The target was a surface antigen domain-containing protein from Roseobacteraceae, and the sequence used may be just one domain of it. The site combined a helical segment, a stretch of β-sheet and loops near the chain's end. Structures and effects on binding were all calculated, not measured by experiment.

Target sequence: MRAKILLSAALLALPLMGSGEAQARSLGKILYDSGLSQSDLSAMEKAGSQLVEPLGQTGDARRWSNPASRSKGAVTLGRIDGNCAELVHRVSTVKRPEPATFRTWRCRTADGGWRVSPGPE

Starting 67-residue minibinder: MIRRVTRFSNGAYIKVVADEDTDYIFVLYQEEDGDIYIYFFDASSEEGEERAEANAEKLIREERRKQ

Predicted complex (target, then binder):
């Protein structure tokens, strides 16, 4: 299969779906069994971004809730290690009312944004 | 697409998943009665895939030591 200039240009023309939207879709695939809706995932992503843009302090938290799905959660800024920050999500849904805890990393990129990451190292 | 699943008798598991819509591979680790850890790797190059597999192998070794 041969890459064409049109396909390359189309891929370059879509960087606007960068870290935020792509991260939300990736988390949705991981958590599809949890009962989280797409709008839940968007609220989660927004809350997380508020903790790192600009970077806050360990213990800072943002909460979110979604009346349509009755899902809710909180994200807490956890460990900060160099250019990386841990986000700790606690989430409950109608399907899984006992809160589940998810831990992810975001690291600062050269352009100053924060992207999902394997963590420091 | 799920590339590997390792399950343990205590209920913990580790998955390596390639995202269909992005160049991410992620390693998902569910602790026994604990948190879910999600490690995202940029697999736009072969290095990212190798790093994700190495991360999963480390987690598997550590979990086996608990058994």

The binder's fourth strand paired with the target's strand at Thr101 to Arg103, while its second and third strands faced the target's helical segment around Ser26, Lys29 and Ile30. All mutations were in the binder, and each variant was compared with the parent sequence, the best design up to that point.

The first variant was E20K/I38P. Loop residue Glu20 had grazed target Lys29, while Ile38, in the fourth strand, had packed against target Ile30 and Thr104 and formed a backbone hydrogen bond with Arg103. Predicted binding was greatly reduced, and no reliable complex emerged. Proline lacks an amide hydrogen and probably disrupted strand pairing, though the new lysine may also have repelled target Lys29.

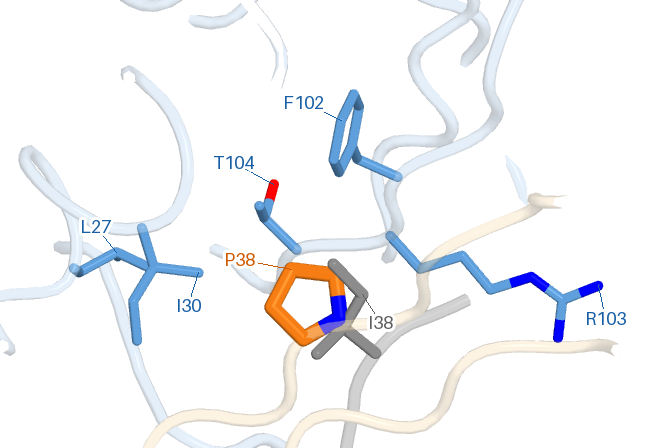
I38P near target Ile30, Arg103 and Thr104, with the old side chain gray, the new one orange and target residues blue. Here and below, any dashes link polar atoms that lie close in one sampled model; some don't hold up in repeat predictions, and the text doesn't count them.

F26R/F41P/R51A replaced third-strand Phe26, which lay against target Ile30, fourth-strand Phe41, which rested on target Pro118, and helical Arg51, which brushed target Pro118 and Glu121. The calculation strongly disfavored the variant and could not place it reliably. A charge beside a nonpolar patch and a proline in the pairing strand were both plausible causes.

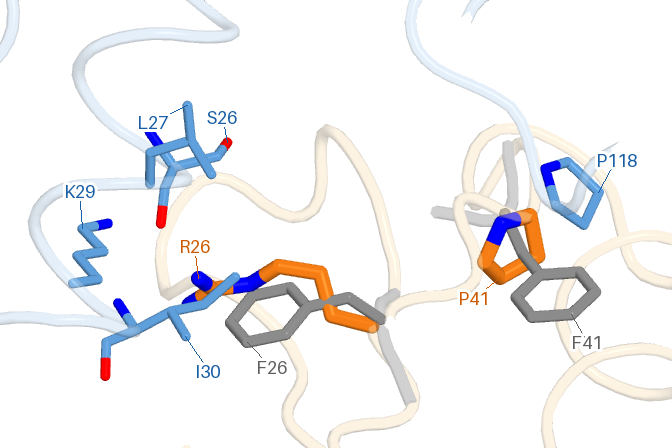
F26R and F41P overlaid on the parent's pose, near target Ile30 and Pro118.

D35S/R51A again shortened Arg51 and also replaced fourth-strand Asp35, which touched target Thr101 and formed a salt bridge with Arg103. The pair was predicted to be highly deleterious, leaving the binding mode uncertain. Serine may have been too small to cover this surface, but its effect could not be separated from the loss of Arg51.

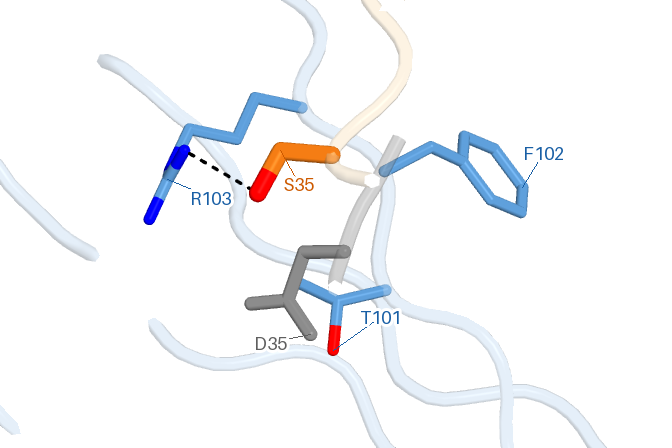
D35S beside target Thr101, Phe102 and Arg103.

T22N/F26N changed loop residue Thr22, in marginal contact with target Ser26, and Phe26, which packed against target Ile30. Predicted binding was greatly improved, and the variant became the parent sequence. Binder Asn22 lay against target Ala22, while binder Asn26 kept the Ile30 contact and added a hydrogen bond to target Ser26. A small amide seemed to suit this boundary between polar and nonpolar surface, although neither mutation was tested alone.

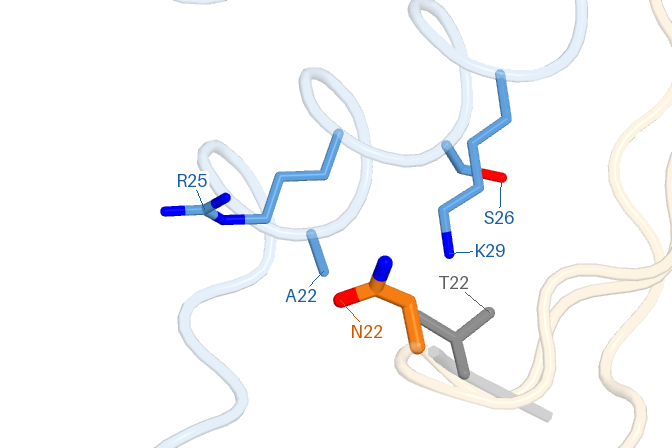
T22N beside target Ala22, Arg25, Ser26 and Lys29.

E31R/G48A altered Glu31 in the third strand and Gly48 in the helix, neither of which consistently touched the target. The calculation favored the pair, and it was carried forward. The new residues made no lasting contacts either. Elsewhere, binder Asp23 gained a salt bridge to target Arg25, while binder Asp21 lost its bridge to Lys29 and binder Asp19 its hydrogen bond to Ser26. Alanine may have steadied the helix, but the contacts did not explain the gain.

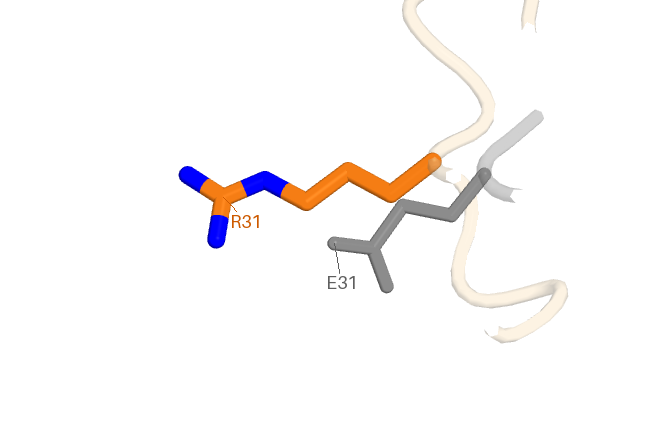
E31R, with no target residue close enough to be drawn.

D35V/I36L/F41Y lay wholly in the fourth strand. Asp35 had bridged to target Arg103, Ile36 had paired its backbone with target Thr101 and Arg103 and touched Phe102, and Phe41 had covered target Pro118. The combination was predicted to be beneficial and became the parent sequence. Val35 packed against target Thr101 and Arg103, while Leu36 and Tyr41 preserved their predecessors' contacts. The salt bridge was therefore dispensable here, perhaps because valine suits a strand and can rest on the nonpolar stem of arginine.

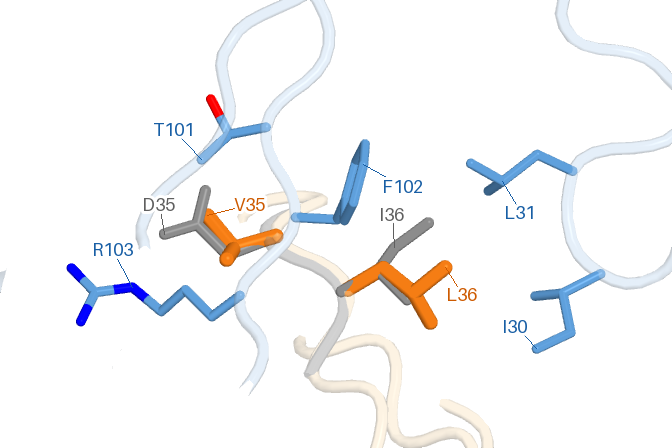
I36L and D35V along target Thr101, Phe102 and Arg103.

In Y24W/L36V/R51S, the outgoing third-strand Tyr24 had contacted target Ala22, Ser26 and Val116, Leu36 had paired with the target's strand beside Phe102, and Arg51 had skimmed target Pro118 and Glu121. Predicted binding was sharply reduced. Trp24 exchanged target Ala22 for Arg115, Val36 kept the same partners, and Ser51 lost touch with the target. A new salt bridge from binder Asp42 to target Arg115 did not compensate. The larger ring may have fitted poorly, or the longer side chains at 36 and 51 may have been missed.

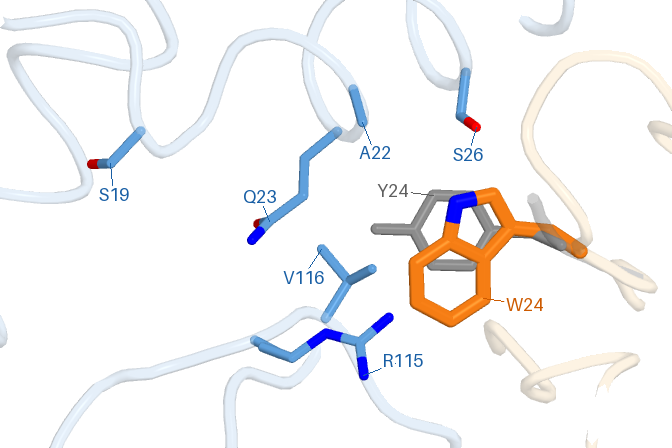
Y24W among target Ala22, Ser26, Arg115 and Val116.

I38V/Y39W changed two fourth-strand neighbors: Ile38, now packed against target Ile30 and Phe102, and Tyr39, which lay on target Pro118. The variant was heavily disfavored by the calculation. Val38 kept its backbone hydrogen bond but lost both packing contacts. Trp39 added a hydrogen bond to the backbone of target Pro118, yet binder Phe40 lost its own to target Ser117. Removing one methyl group probably left a gap, and the bulkier ring may have displaced the strand.

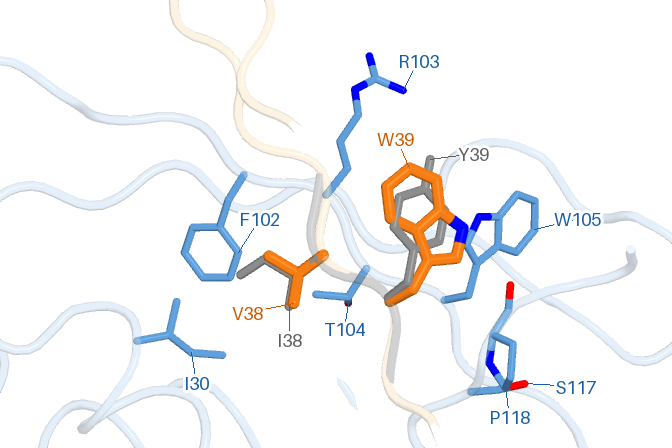
I38V and Y39W near target Ile30, Phe102, Arg103 and Pro118.

L28M/L36R/I38M replaced three aliphatic residues: third-strand Leu28 on target Ile30, Leu36 on target Phe102, and Ile38 touching both. It was predicted to be strongly deleterious. Met28 only grazed the target, Met38 shifted from target Ile30 toward Leu31 and Thr104, and Arg36 came close to target Arg96. Charge repulsion and looser packing around target Ile30 were likely contributors.

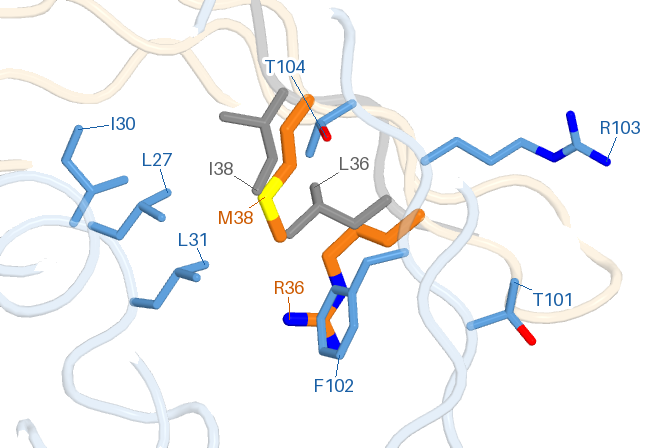
I38M and L36R near target Ile30, Leu31, Phe102 and Thr104.

D23Y/Y24H/R51K changed Asp23, the third-strand partner of target Ala22 and Arg25, along with Tyr24, which spanned target Ala22, Ser26 and Val116, and the lightly engaged Arg51. Predicted binding was much reduced, with no dependable docking arrangement. Tyrosine could not replace the salt bridge and histidine offered a smaller ring, so several losses may have added up.

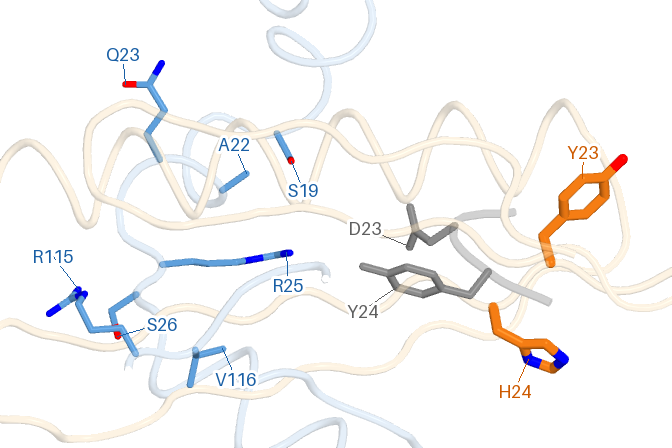
Y24H and D23Y near target Ala22, Arg25, Ser26 and Val116.

E20P/D21E/E47N involved only loops. Glu20 had brushed target Lys29, Asp21 was by now bridging to target Arg25 and Lys29, and Glu47 had no regular partner. Predicted binding was improved, giving a new parent sequence. Glu21 kept the Lys29 bridge, while Pro20 and Asn47 stayed clear of the target. Nearby, binder Asp19 regained its hydrogen bond to target Ser26, and binder Asn22 formed one to target Arg25. Proline may have stiffened the loop in a shape that presented these polar groups well.

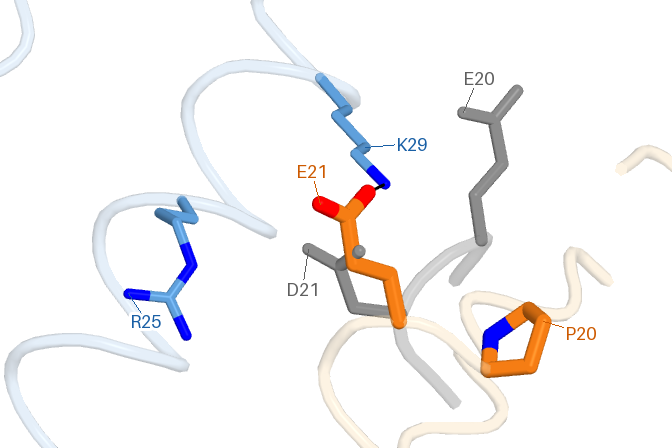
D21E and E20P near target Arg25 and Lys29.

L28Y/L36Q/Y39H altered Leu28 on target Ile30, Leu36 in the strand pairing, and Tyr39, which now contacted target Trp105 as well as Pro118. The calculation strongly disfavored it and found no convincing complex. Tyrosine may have crowded target Ile30, while glutamine and histidine brought more polar groups to largely nonpolar surroundings.

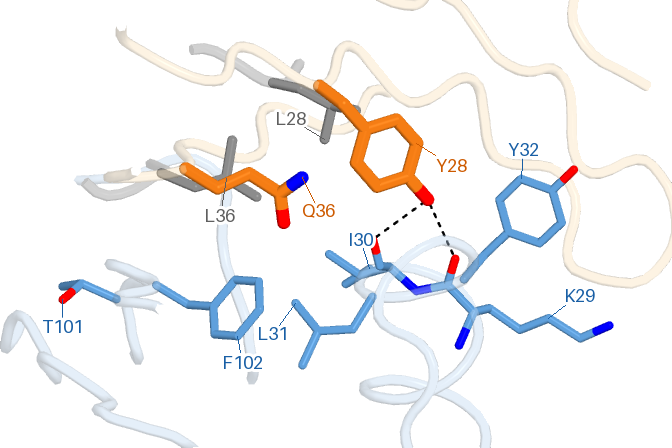
L36Q and L28Y near target Ile30, Leu31, Thr101 and Phe102.

N26R/Y37F replaced Asn26, which hydrogen-bonded to target Ser26 and touched Ile30, and fourth-strand Tyr37, which lay along target Arg103. The pair was predicted to be very deleterious, and its placement was uncertain. Both variants carrying Arg26 had now fared badly, suggesting that a long cation fitted poorly near target Lys29 and Ile30. A role for the missing tyrosine hydroxyl could not be excluded.

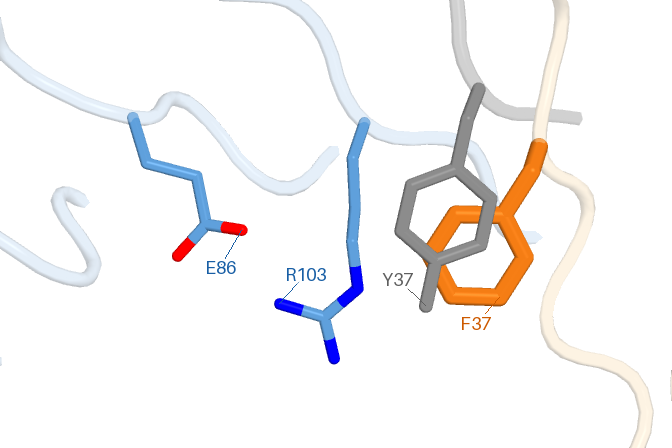
Y37F beside target Glu86 and Arg103.

N22E/L36V/I38R changed Asn22, in contact with target Ala22 and Arg25, the strand-pairing Leu36, and Ile38, nestled among target Ile30, Phe102 and Thr104. Predicted binding was greatly reduced, and no trustworthy complex was obtained. Burying arginine in that mostly hydrophobic cluster was a likely cause, though Val36 had also appeared in an earlier disfavored variant.

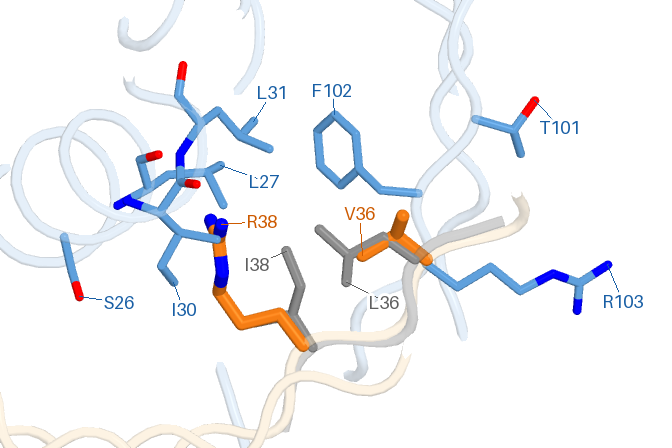
I38R and L36V overlaid on the parent's pose, near target Ile30, Phe102 and Arg103.

Y39F/Y41A modified the two tyrosines resting on target Pro118, of which Tyr39 also reached target Trp105. The variant was strongly disfavored by the calculation and had no well-defined binding mode. Aromatic rings stack well on proline, so losing the ring at 41 offered one explanation, although the hydroxyl at 39 may also have mattered.

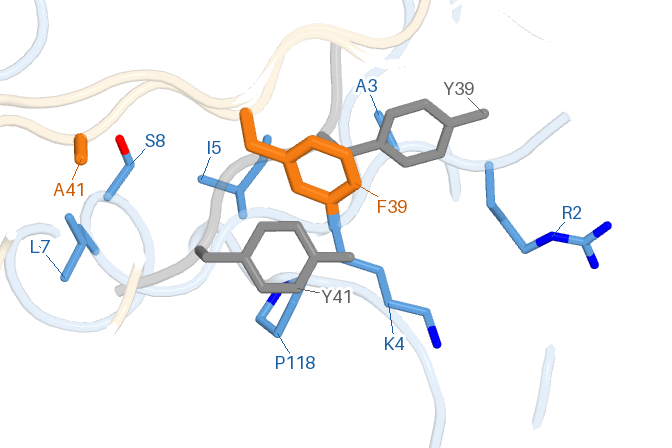
Y39F and Y41A with target Pro118 and residues from Arg2 to Ser8.

L28V/Y37E/F40M replaced Leu28 on target Ile30, Tyr37 on target Arg103, and fourth-strand Phe40, which touched target Gln23, Leu27, Val116 and Ser117. Predicted binding was essentially unchanged, and the parent sequence was retained. Val28 still reached target Ile30, Glu37 made only glancing contact with target Arg103, and Met40 packed against target Ser26, Leu27 and Val116. Both hydrophobic replacements apparently did similar work to the originals, though gains and losses could have canceled.

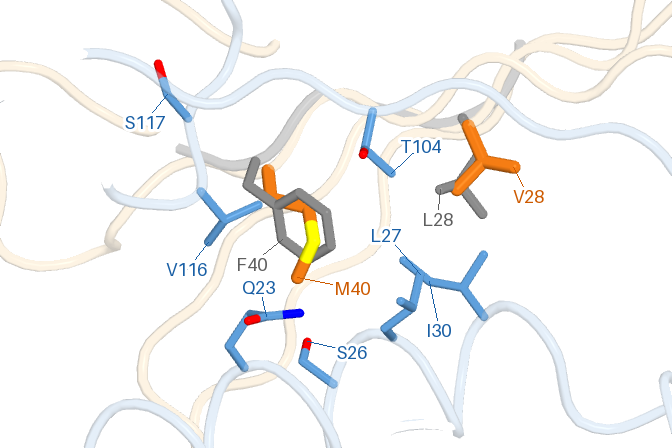
F40M and L28V near target Ser26, Leu27, Ile30 and Val116.

The best design overall combined T22N/F26N, E31R/G48A, D35V/I36L/F41Y and E20P/D21E/E47N. Its predicted binding was greatly improved over the start, and its interface was modelled with confidence, including a salt bridge from binder Arg51 to target Glu121.

Final sequence: MIRRVTRFSNGAYIKVVADPENDYINVLYQREDGVLYIYFYDASSENAEERAEANAEKLIREERRKQ

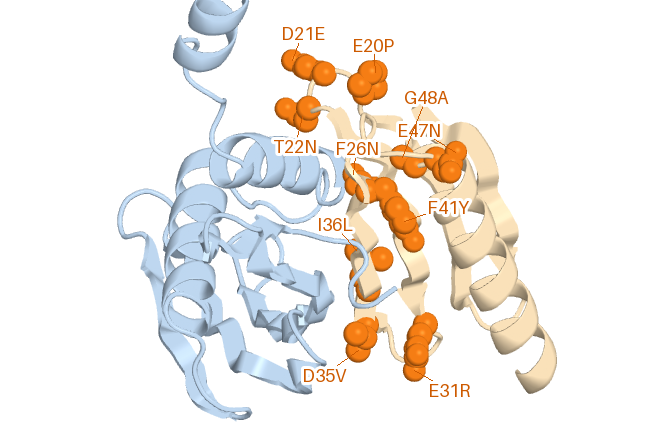
The final complex, with the target pale blue, the binder pale orange and the side chains that differ from the start as orange spheres.

Taken together, the predictions favored a binder strand paired with target Thr101 to Arg103 through positions 36 and 38, with valine at 35, leucine at 36 and isoleucine at 38 facing the target's Ile30 and Phe102 cluster. They favored tyrosines at binder positions 39 and 41 against target Pro118, tyrosine at 24 against target Val116, a sizable hydrophobic residue at 40 against target Leu27, and leucine or valine at 28. Toward target Arg25, Ser26 and Lys29, the preferred binder residues were polar: acids at 19, 21 and 23, and asparagines at 22 and 26.

The calculations argued against proline in the pairing strand, although it was accepted in the loop at 20, and against arginine at 26, 36 or 38. Every variant that replaced binder Tyr24, Ile38, Tyr39 or Arg51 was also strongly disfavored. Because mutations always came in groups, these preferences remained inferences about individual positions.